# Mutating a minibinder against acylphosphatase

The target is a bacterial acylphosphatase: MKRFRCYFSGRVQGVGFRFYVERAALGFPGLTGFVRNLADGRVEVVAEAEGPVLDAFLEALRGGDLGRNVRRLEVLEEKATGAFADFRITF

The starting minibinder is: QSRLNFPLVSEEELEKLKKLSPEEKEKYKKKIRKDAEEFKEYVKKSGYYKEYERLFEFQINPNLTFDDILDLMLKLQEFNRELEELENQ

The two are predicted to dock like this:
């Protein structure tokens, strides 16, 4: 069980990107966390799952319809805490 | 028929909405919130409210930015299309 904290830059706010992330997360049972818009124009995704599941999740985001909107993706690995019951859009 | 009266919004139209003046953006936010509330009432009558409950939790947030409103509008259009398909089965 790992935690990824991800920062997406590009045309990612006001284009349905948070709902795109939420839909992708539903394809990975047991993946938990959140997605939110940041004031600086980035989107933050925090996700907890097994490492291969997290890798596949990010690959799905890059390969889907809005993946081309992403100019830069930063990924920070953190210790998983089991803090999330599901995957949700937050503010 | 759905009560949601949004035409499908192209990526070009979406970019034009982002360039609205502050006053125009505020009018648009009020329109979308009103349309979303009307759609919520329609969905309650349809029997599908539970499937869309999370989106309606999103729309009641009083602090939504204009980008949040655009996300809401796009998701409501998706729900409206899905509901129309289900009702036509």
């Amino acid at each position: 069980m790992k935690r990824f904290r991800c920062y997406f830059s590009g045309r990612v706010q006001g284009v349905g990107f948070r709902f795109y992330v939420e839909r992708a997360a539903l394809g990975f049972p047991g993946l938990t966390g959140f997605v939110r818009n940041l004031a600086d124009g980035r989107v933050e995704v925090v996700a907890e799952a097994e490492g291969p599941v997290l890798d596949a999740f990010l690959e799905a985001l890059r390969g889907g319809d809005l993946g081309r909107n992403v100019r830069r993706l930063e990924v920070l690995e953190e210790k998983a805490t089991g803090a999330f019951a599901d995957f949700r859009i937050t503010f | 028929q759905s009560r949601l009266n949004f035409p499908l919004v192209s990526e070009e139209e979406l970019e034009k909405l982002k360039k609205l003046s502050p006053e125009e953006k505020e009018k648009y936010k009020k329109k979308i919130r009103k349309d979303a509330e009307e759609f919520k009432e329609y969905v309650k009558k349809s029997g599908y409210y539970k499937e869309y409950e999370r989106l309606f939790e999103f729309q009641i947030n009083p602090n939504l930015t204009f980008d949040d409103i655009l996300d809401l509008m796009l998701k409501l259009q998706e729900f409206n299309r899905e509901l129309e398909e289900l009702e036509n089965q």

Every structure and change in binding described here is a computational prediction, unconfirmed by experiment.

## Glu11→Arg/Phe79→Tyr

The starting design has no reliable pose, so binder residues Glu11 and Phe79 have no known partners. The variant is predicted to gain a great deal of affinity, and becomes the parent.

Tyr79, on helix 4, grazes target Arg23, while the new arginine on helix 1 lies near the target's own Arg11. Like charges are an unlikely source of improvement, so the tyrosine may matter more, though neither mutation is tested alone.

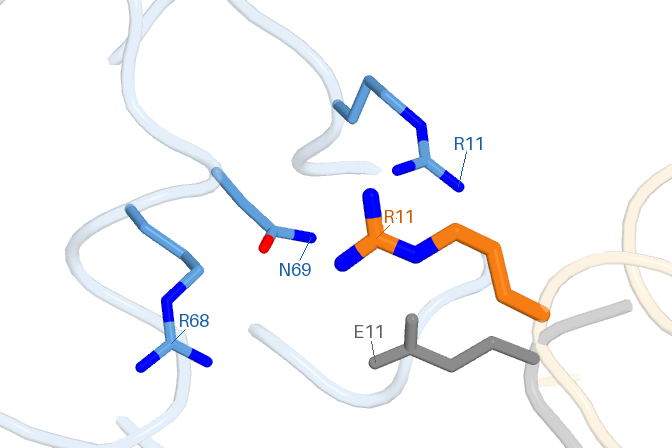
Binder Glu11→Arg near target Arg11, Arg68 and Asn69, with the old side chain gray, the new one orange and the target's residues blue. In every panel, a dashed line is a polar contact in that particular model; the discussion ignores those that don't recur across predictions.

## Phe58→Tyr/Asp67→Asn

Phe58, on helix 3, nestles against target Arg18, Phe19, Ile89 and Phe91, and Asp67, on helix 4, rests on target Gln13 and Gly14. According to the structural model, these mutations sharply decrease binding.

No dependable pose remains. A hydroxyl may fit poorly in that largely hydrophobic patch, or Asp67's charge may be needed.

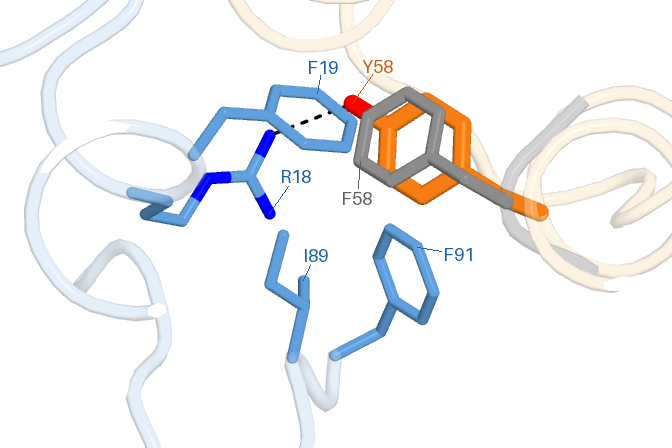
Phe58→Tyr beside target Arg18, Phe19, Ile89 and Phe91.

## Arg11→Tyr/Leu14→Arg/Leu74→Asn

Binder Arg11 sits near the target's Arg11, while Leu14 (helix 1) and Leu74 (helix 4) both touch target Val15. The prediction here is a much worse binder.

Tyr11 lies against target Arg11 and Val15, Arg14 hydrogen-bonds to the backbone of target Gly14, and Asn74 meets target Val15 and Gly16. These contacts may not repay the loss of hydrophobic cover around the valine.

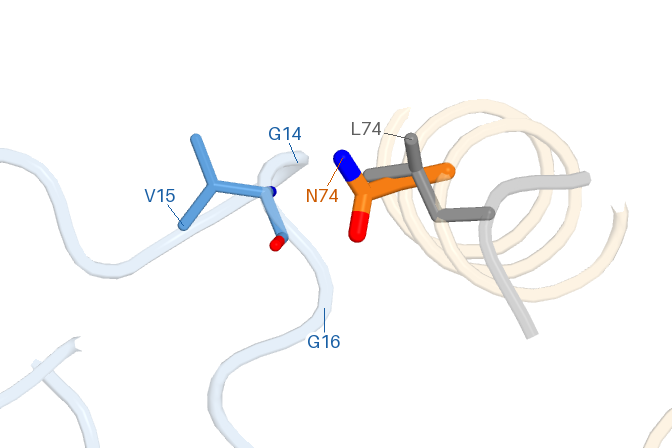
Leu74→Asn beside target Gly14, Val15 and Gly16.

## Arg11→Glu/Glu57→Met/Asn61→Lys

Position 11 reverts near target Arg11. Glu57, on helix 3, forms a salt bridge with target Arg88, and loop residue Asn61 touches target Phe91. The thing to know about this trio is that it greatly weakens the modelled interaction.

The placement becomes uncertain. Trading an acid for a base beside an arginine-rich surface could outweigh any relief at position 11.

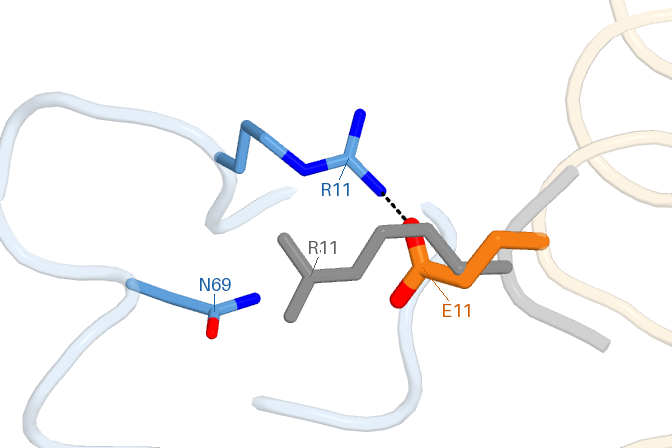
Binder Arg11→Glu near target Arg11 and Asn69.

## Arg11→Gln/Leu14→Phe/Asp71→Leu

Binder Arg11 and Leu14 face target Arg11 and Val15. Asp71, on helix 4, hydrogen-bonds to the target backbone at Val15 and Gly16, pairs with its Arg18 and touches its Phe19. The substitutions strongly reduce predicted affinity.

The model cannot settle on a pose. Asp71→Leu is the natural suspect, since leucine's side chain can form neither hydrogen bonds nor salt bridges.

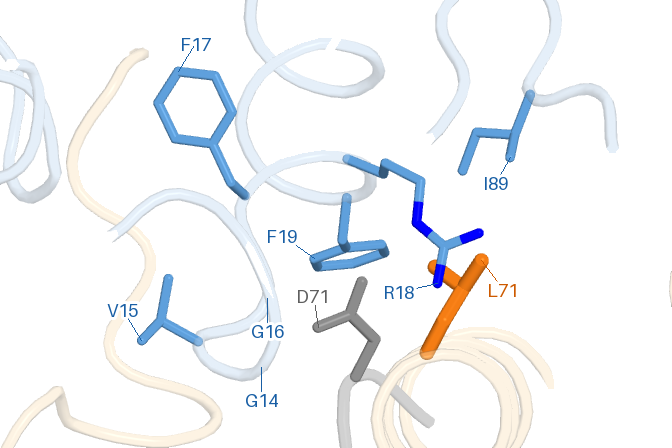
Asp71→Leu beside target Val15, Gly16, Arg18 and Phe19.

## Leu55→Arg/Glu57→Ala/Leu64→Ala

Leu55, on helix 3, leans on target Phe19, Glu57 pairs with target Arg88, and loop residue Leu64 touches target Phe91. This variant is expected to lose much of the parent's affinity.

It docks without confidence, plausibly because it gives up both hydrophobic packing and a charge pair.

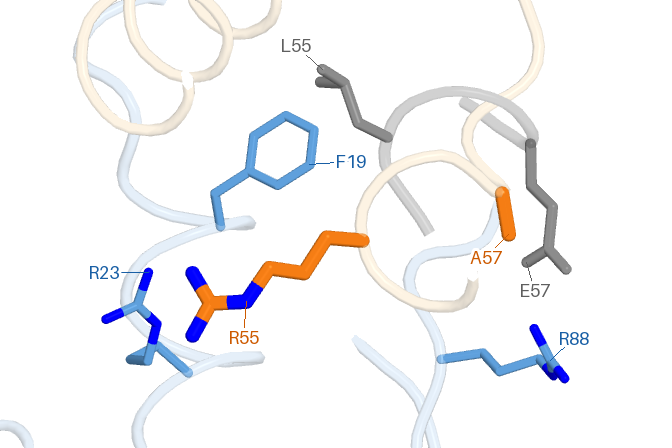
Leu55→Arg and Glu57→Ala, overlaid on the parent's pose, near target Phe19, Arg23 and Arg88.

## Asp67→Ser/Leu70→Ala/Asp71→Gln

These helix 4 residues line the target loop from Gln13 to Gly16, with Leu70 against its Gly14. In the structural model, binding drops steeply.

No convincing complex forms. Smaller side chains may leave the loop uncovered, and glutamine lacks the charge that Asp71 offers target Arg18.

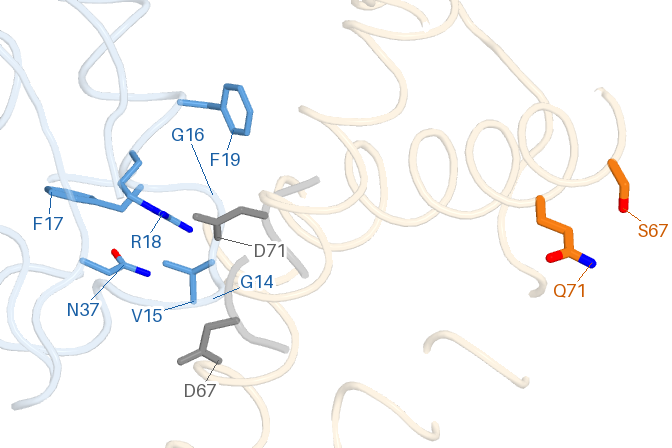
Asp71→Gln and Asp67→Ser, overlaid on the parent's pose, near target Gly14, Val15, Gly16 and Arg18.

## Leu74→Phe/Lys75→Asp

Leu74 touches target Val15, while Lys75 lies across target Phe19, near the like-charged Arg23. The result is probably a far worse binder, going by the prediction.

The pose is unresolved. Phenylalanine may crowd the valine, and aspartate is a poor partner for an aromatic ring.

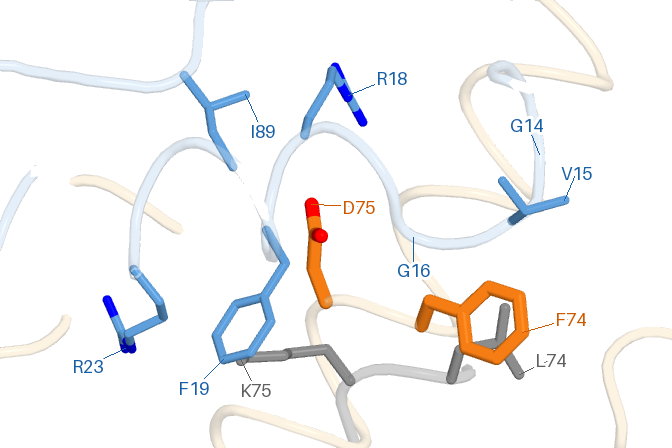
Leu74→Phe and Lys75→Asp near target Val15, Phe19 and Arg23.

## Leu72→Phe/Lys75→Met

On helix 4, Leu72 only brushes target Phe19, and Lys75 rests against it. What matters is that this pair markedly weakens the computed interaction.

Both replacements keep those contacts, but binder Arg54, Phe58 and Asn61 lose packing with target Glu22, Arg18 and Phe91, respectively. Added bulk may shift the binder, although the local contacts offer no clear explanation.

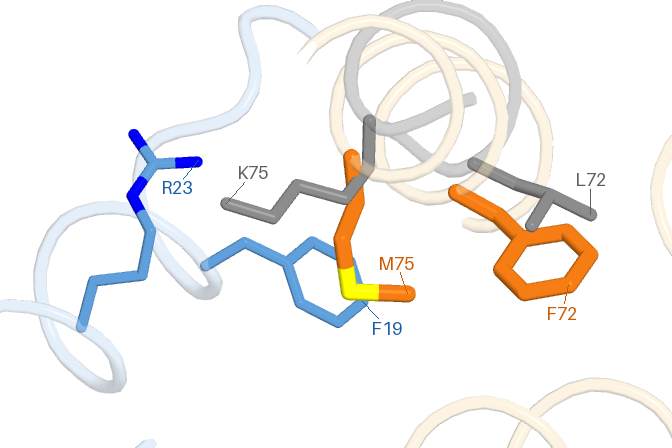
Lys75→Met and Leu72→Phe near target Phe19 and Arg23.

## Leu70→Phe/Glu78→Leu

Leu70 covers target Gly14, and Glu78, further along helix 4, forms a salt bridge with target Arg23. The double substitution cuts predicted affinity heavily.

No trustworthy pose emerges. The ring may be too bulky against the glycine, and leucine cannot pair with arginine.

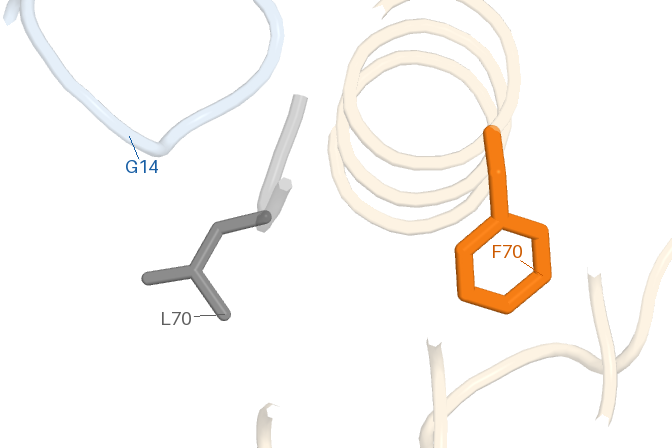
Leu70→Phe, overlaid on the parent's pose, beside target Gly14.

## Arg54→Lys/Glu57→Arg/Asp68→Asn

Arg54, on helix 3, pairs with target Glu22 and hydrogen-bonds to the backbone of target Phe87. Glu57 and Asp68 (helix 4) form salt bridges with target Arg88 and Arg18, respectively. The variant is predicted to lose substantial affinity.

Its position is undetermined. Reversing one acid and neutralizing another probably spoils the match to the target's arginines.

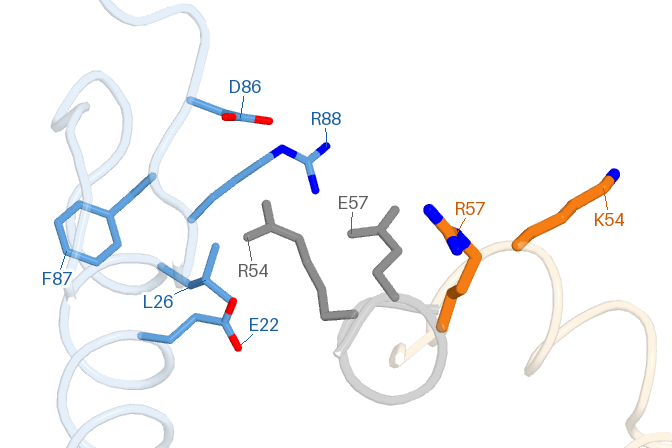
Arg54→Lys and Glu57→Arg, overlaid on the parent's pose, near target Glu22, Phe87 and Arg88.

## Phe58→Ile/Asp71→Tyr/Glu78→Thr

Phe58 fills the patch around target Phe19, Asp71 grips the target's loop backbone, and Glu78 pairs with target Arg23. According to the model, binding falls dramatically.

Again there is no firm pose. Removing both the aromatic ring at 58 and the carboxylate at 71 may dismantle the interface's center.

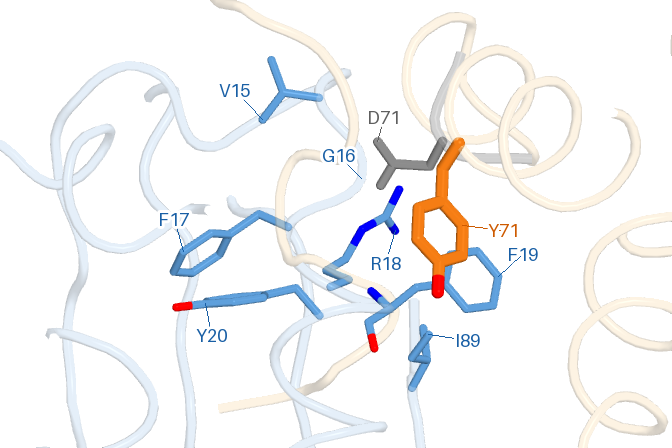
Asp71→Tyr, overlaid on the parent's pose, near target Val15, Gly16, Arg18 and Phe19.

## Arg11→Gly/Leu70→Met/Lys75→Ala

Binder Arg11 and Lys75 sit near target Arg11 and Arg23, with Lys75 also on target Phe19, while Leu70 covers target Gly14. The prediction is a much better binder, which becomes the parent.

Gly11 has no lasting contact, and Met70 and Ala75 keep their predecessors' packing. Tyr79 now settles against target Phe19 and Arg23, although the salt bridges from binder Arg54 to Glu22 and binder Glu78 to Arg23 disappear. Less repulsion may help, but earlier variants removed these charges without benefit, so alanine's small size may also count.

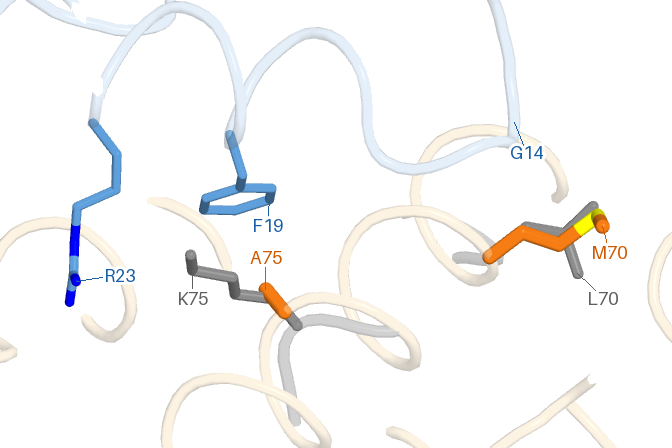
Lys75→Ala and Leu70→Met near target Gly14, Phe19 and Arg23.

## Leu72→Tyr/Tyr79→Phe

Leu72 skims target Phe19, and Tyr79 lies against target Phe19 and Arg23. The point to take away is that these mutations greatly weaken the predicted interaction.

Tyr72 now presses on Phe19, but Phe79 has no persistent target contact. The hydroxyl at 79 may hold the ring in place, or an aromatic at 72 may again disturb the fit.

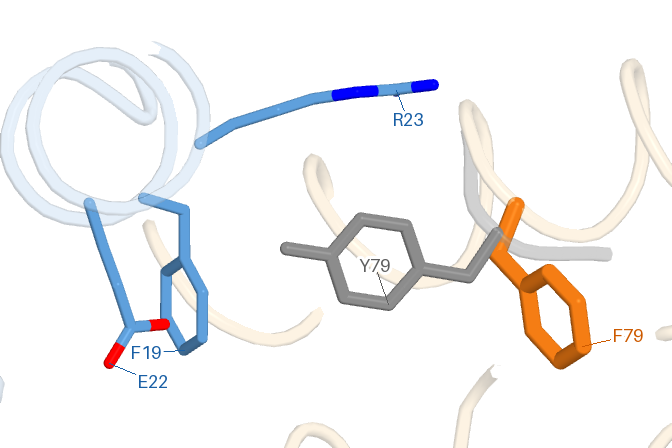
Tyr79→Phe near target Phe19, Glu22 and Arg23.

## Arg54→Trp/Asp68→Val

In this parent, Arg54 touches target Glu22, pairs with its Asp86 and bonds to its Phe87 backbone. Asp68 pairs with target Arg18. The substitutions severely reduce computed affinity.

The pose becomes unreliable, probably because hydrophobic side chains cannot replace these polar links.

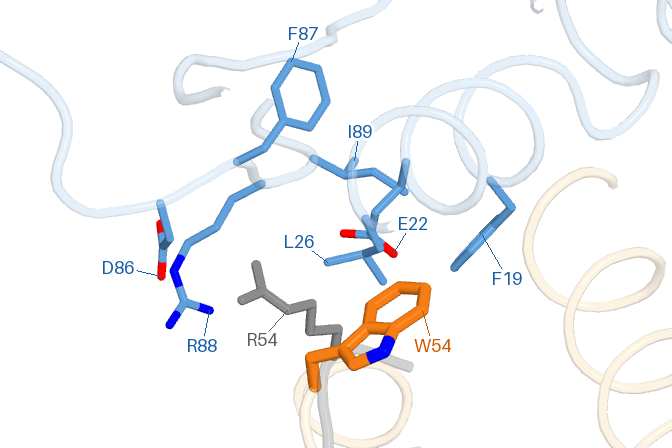
Arg54→Trp, overlaid on the parent's pose, near target Glu22, Asp86 and Phe87.

## Glu57→Gln/Ala75→Phe

Glu57 now makes only light contact with target Arg88, and Ala75 sits on target Phe19. This variant is expected to bind far more weakly.

Gln57 hydrogen-bonds to Arg88, and Phe75 reaches both Phe19 and Ile89 on the target. Yet binder Arg54 loses target Asp86, and binder Asp71 loses a backbone hydrogen bond to target Gly14. The large ring may push its neighbors out of position.

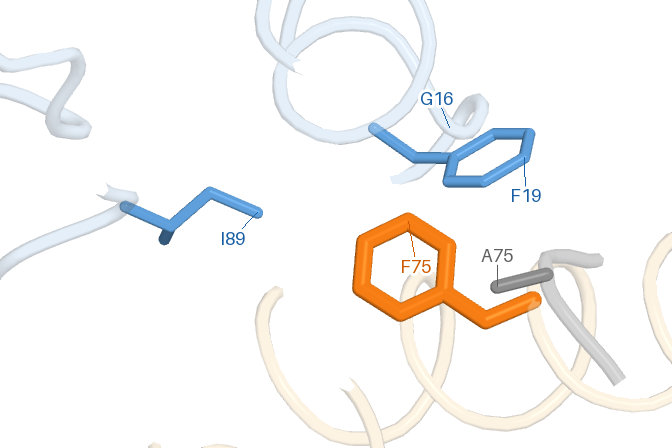
Ala75→Phe near target Gly16, Phe19 and Ile89.

## Gly11→Asp/Glu38→Arg/Met70→Leu

Neither Gly11 nor Glu38, on helix 2, holds a regular target contact, while Met70 covers target Gly14. According to the structural model, these mutations increase binding, and they are kept.

Asp11 grazes target Arg11, Arg38 stays off the interface, and Leu70 still covers Gly14. Binder Leu14 regains target Val15, and binder Lys18 hydrogen-bonds to the backbone of target Gln13. Helix 1 may be better seated, though no single mutation can be credited.

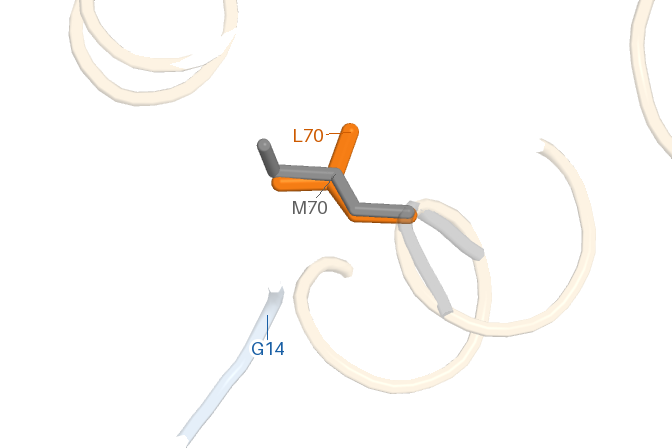
Met70→Leu beside target Gly14.

## What the target wants from a binder

That last variant is the best overall, with a confidently modelled interface and far better predicted binding than the start. It carries Glu11→Asp/Glu38→Arg/Lys75→Ala/Phe79→Tyr: QSRLNFPLVSDEELEKLKKLSPEEKEKYKKKIRKDAERFKEYVKKSGYYKEYERLFEFQINPNLTFDDILDLMLALQEYNRELEELENQ

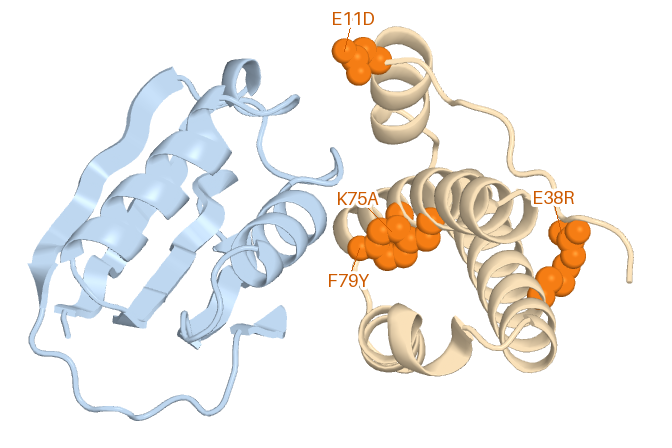
The final complex, with the target pale blue, the binder pale orange and side chains that differ from the start as orange spheres.

Every variant combines mutations, so individual preferences remain inferences. The predictions favor a hydrophobic center: binder Phe58, Leu55 and Leu64 against target Phe19, Ile89 and Phe91, with a small alanine at 75. Along the target's Gln13–Gly16 loop, they favor aspartates at 67 and 71 and aliphatic side chains at 14, 70 and 74.

Around that center, they favor complementary charges. Binder Asp68 and Asp71 meet target Arg18, binder Glu15, Glu57 and Glu82 meet target Arg11, Arg88 and Arg23, respectively, and binder Arg54 meets target Glu22 and Asp86. Binder Tyr79 rests on target Phe19 and hydrogen-bonds to its Arg23.

They disfavor removing the acids at 57, 67, 68, 71 or 78, replacing Arg54 or Phe58, and crowding binder positions 70, 71, 72, 74 or 75 with aromatic rings.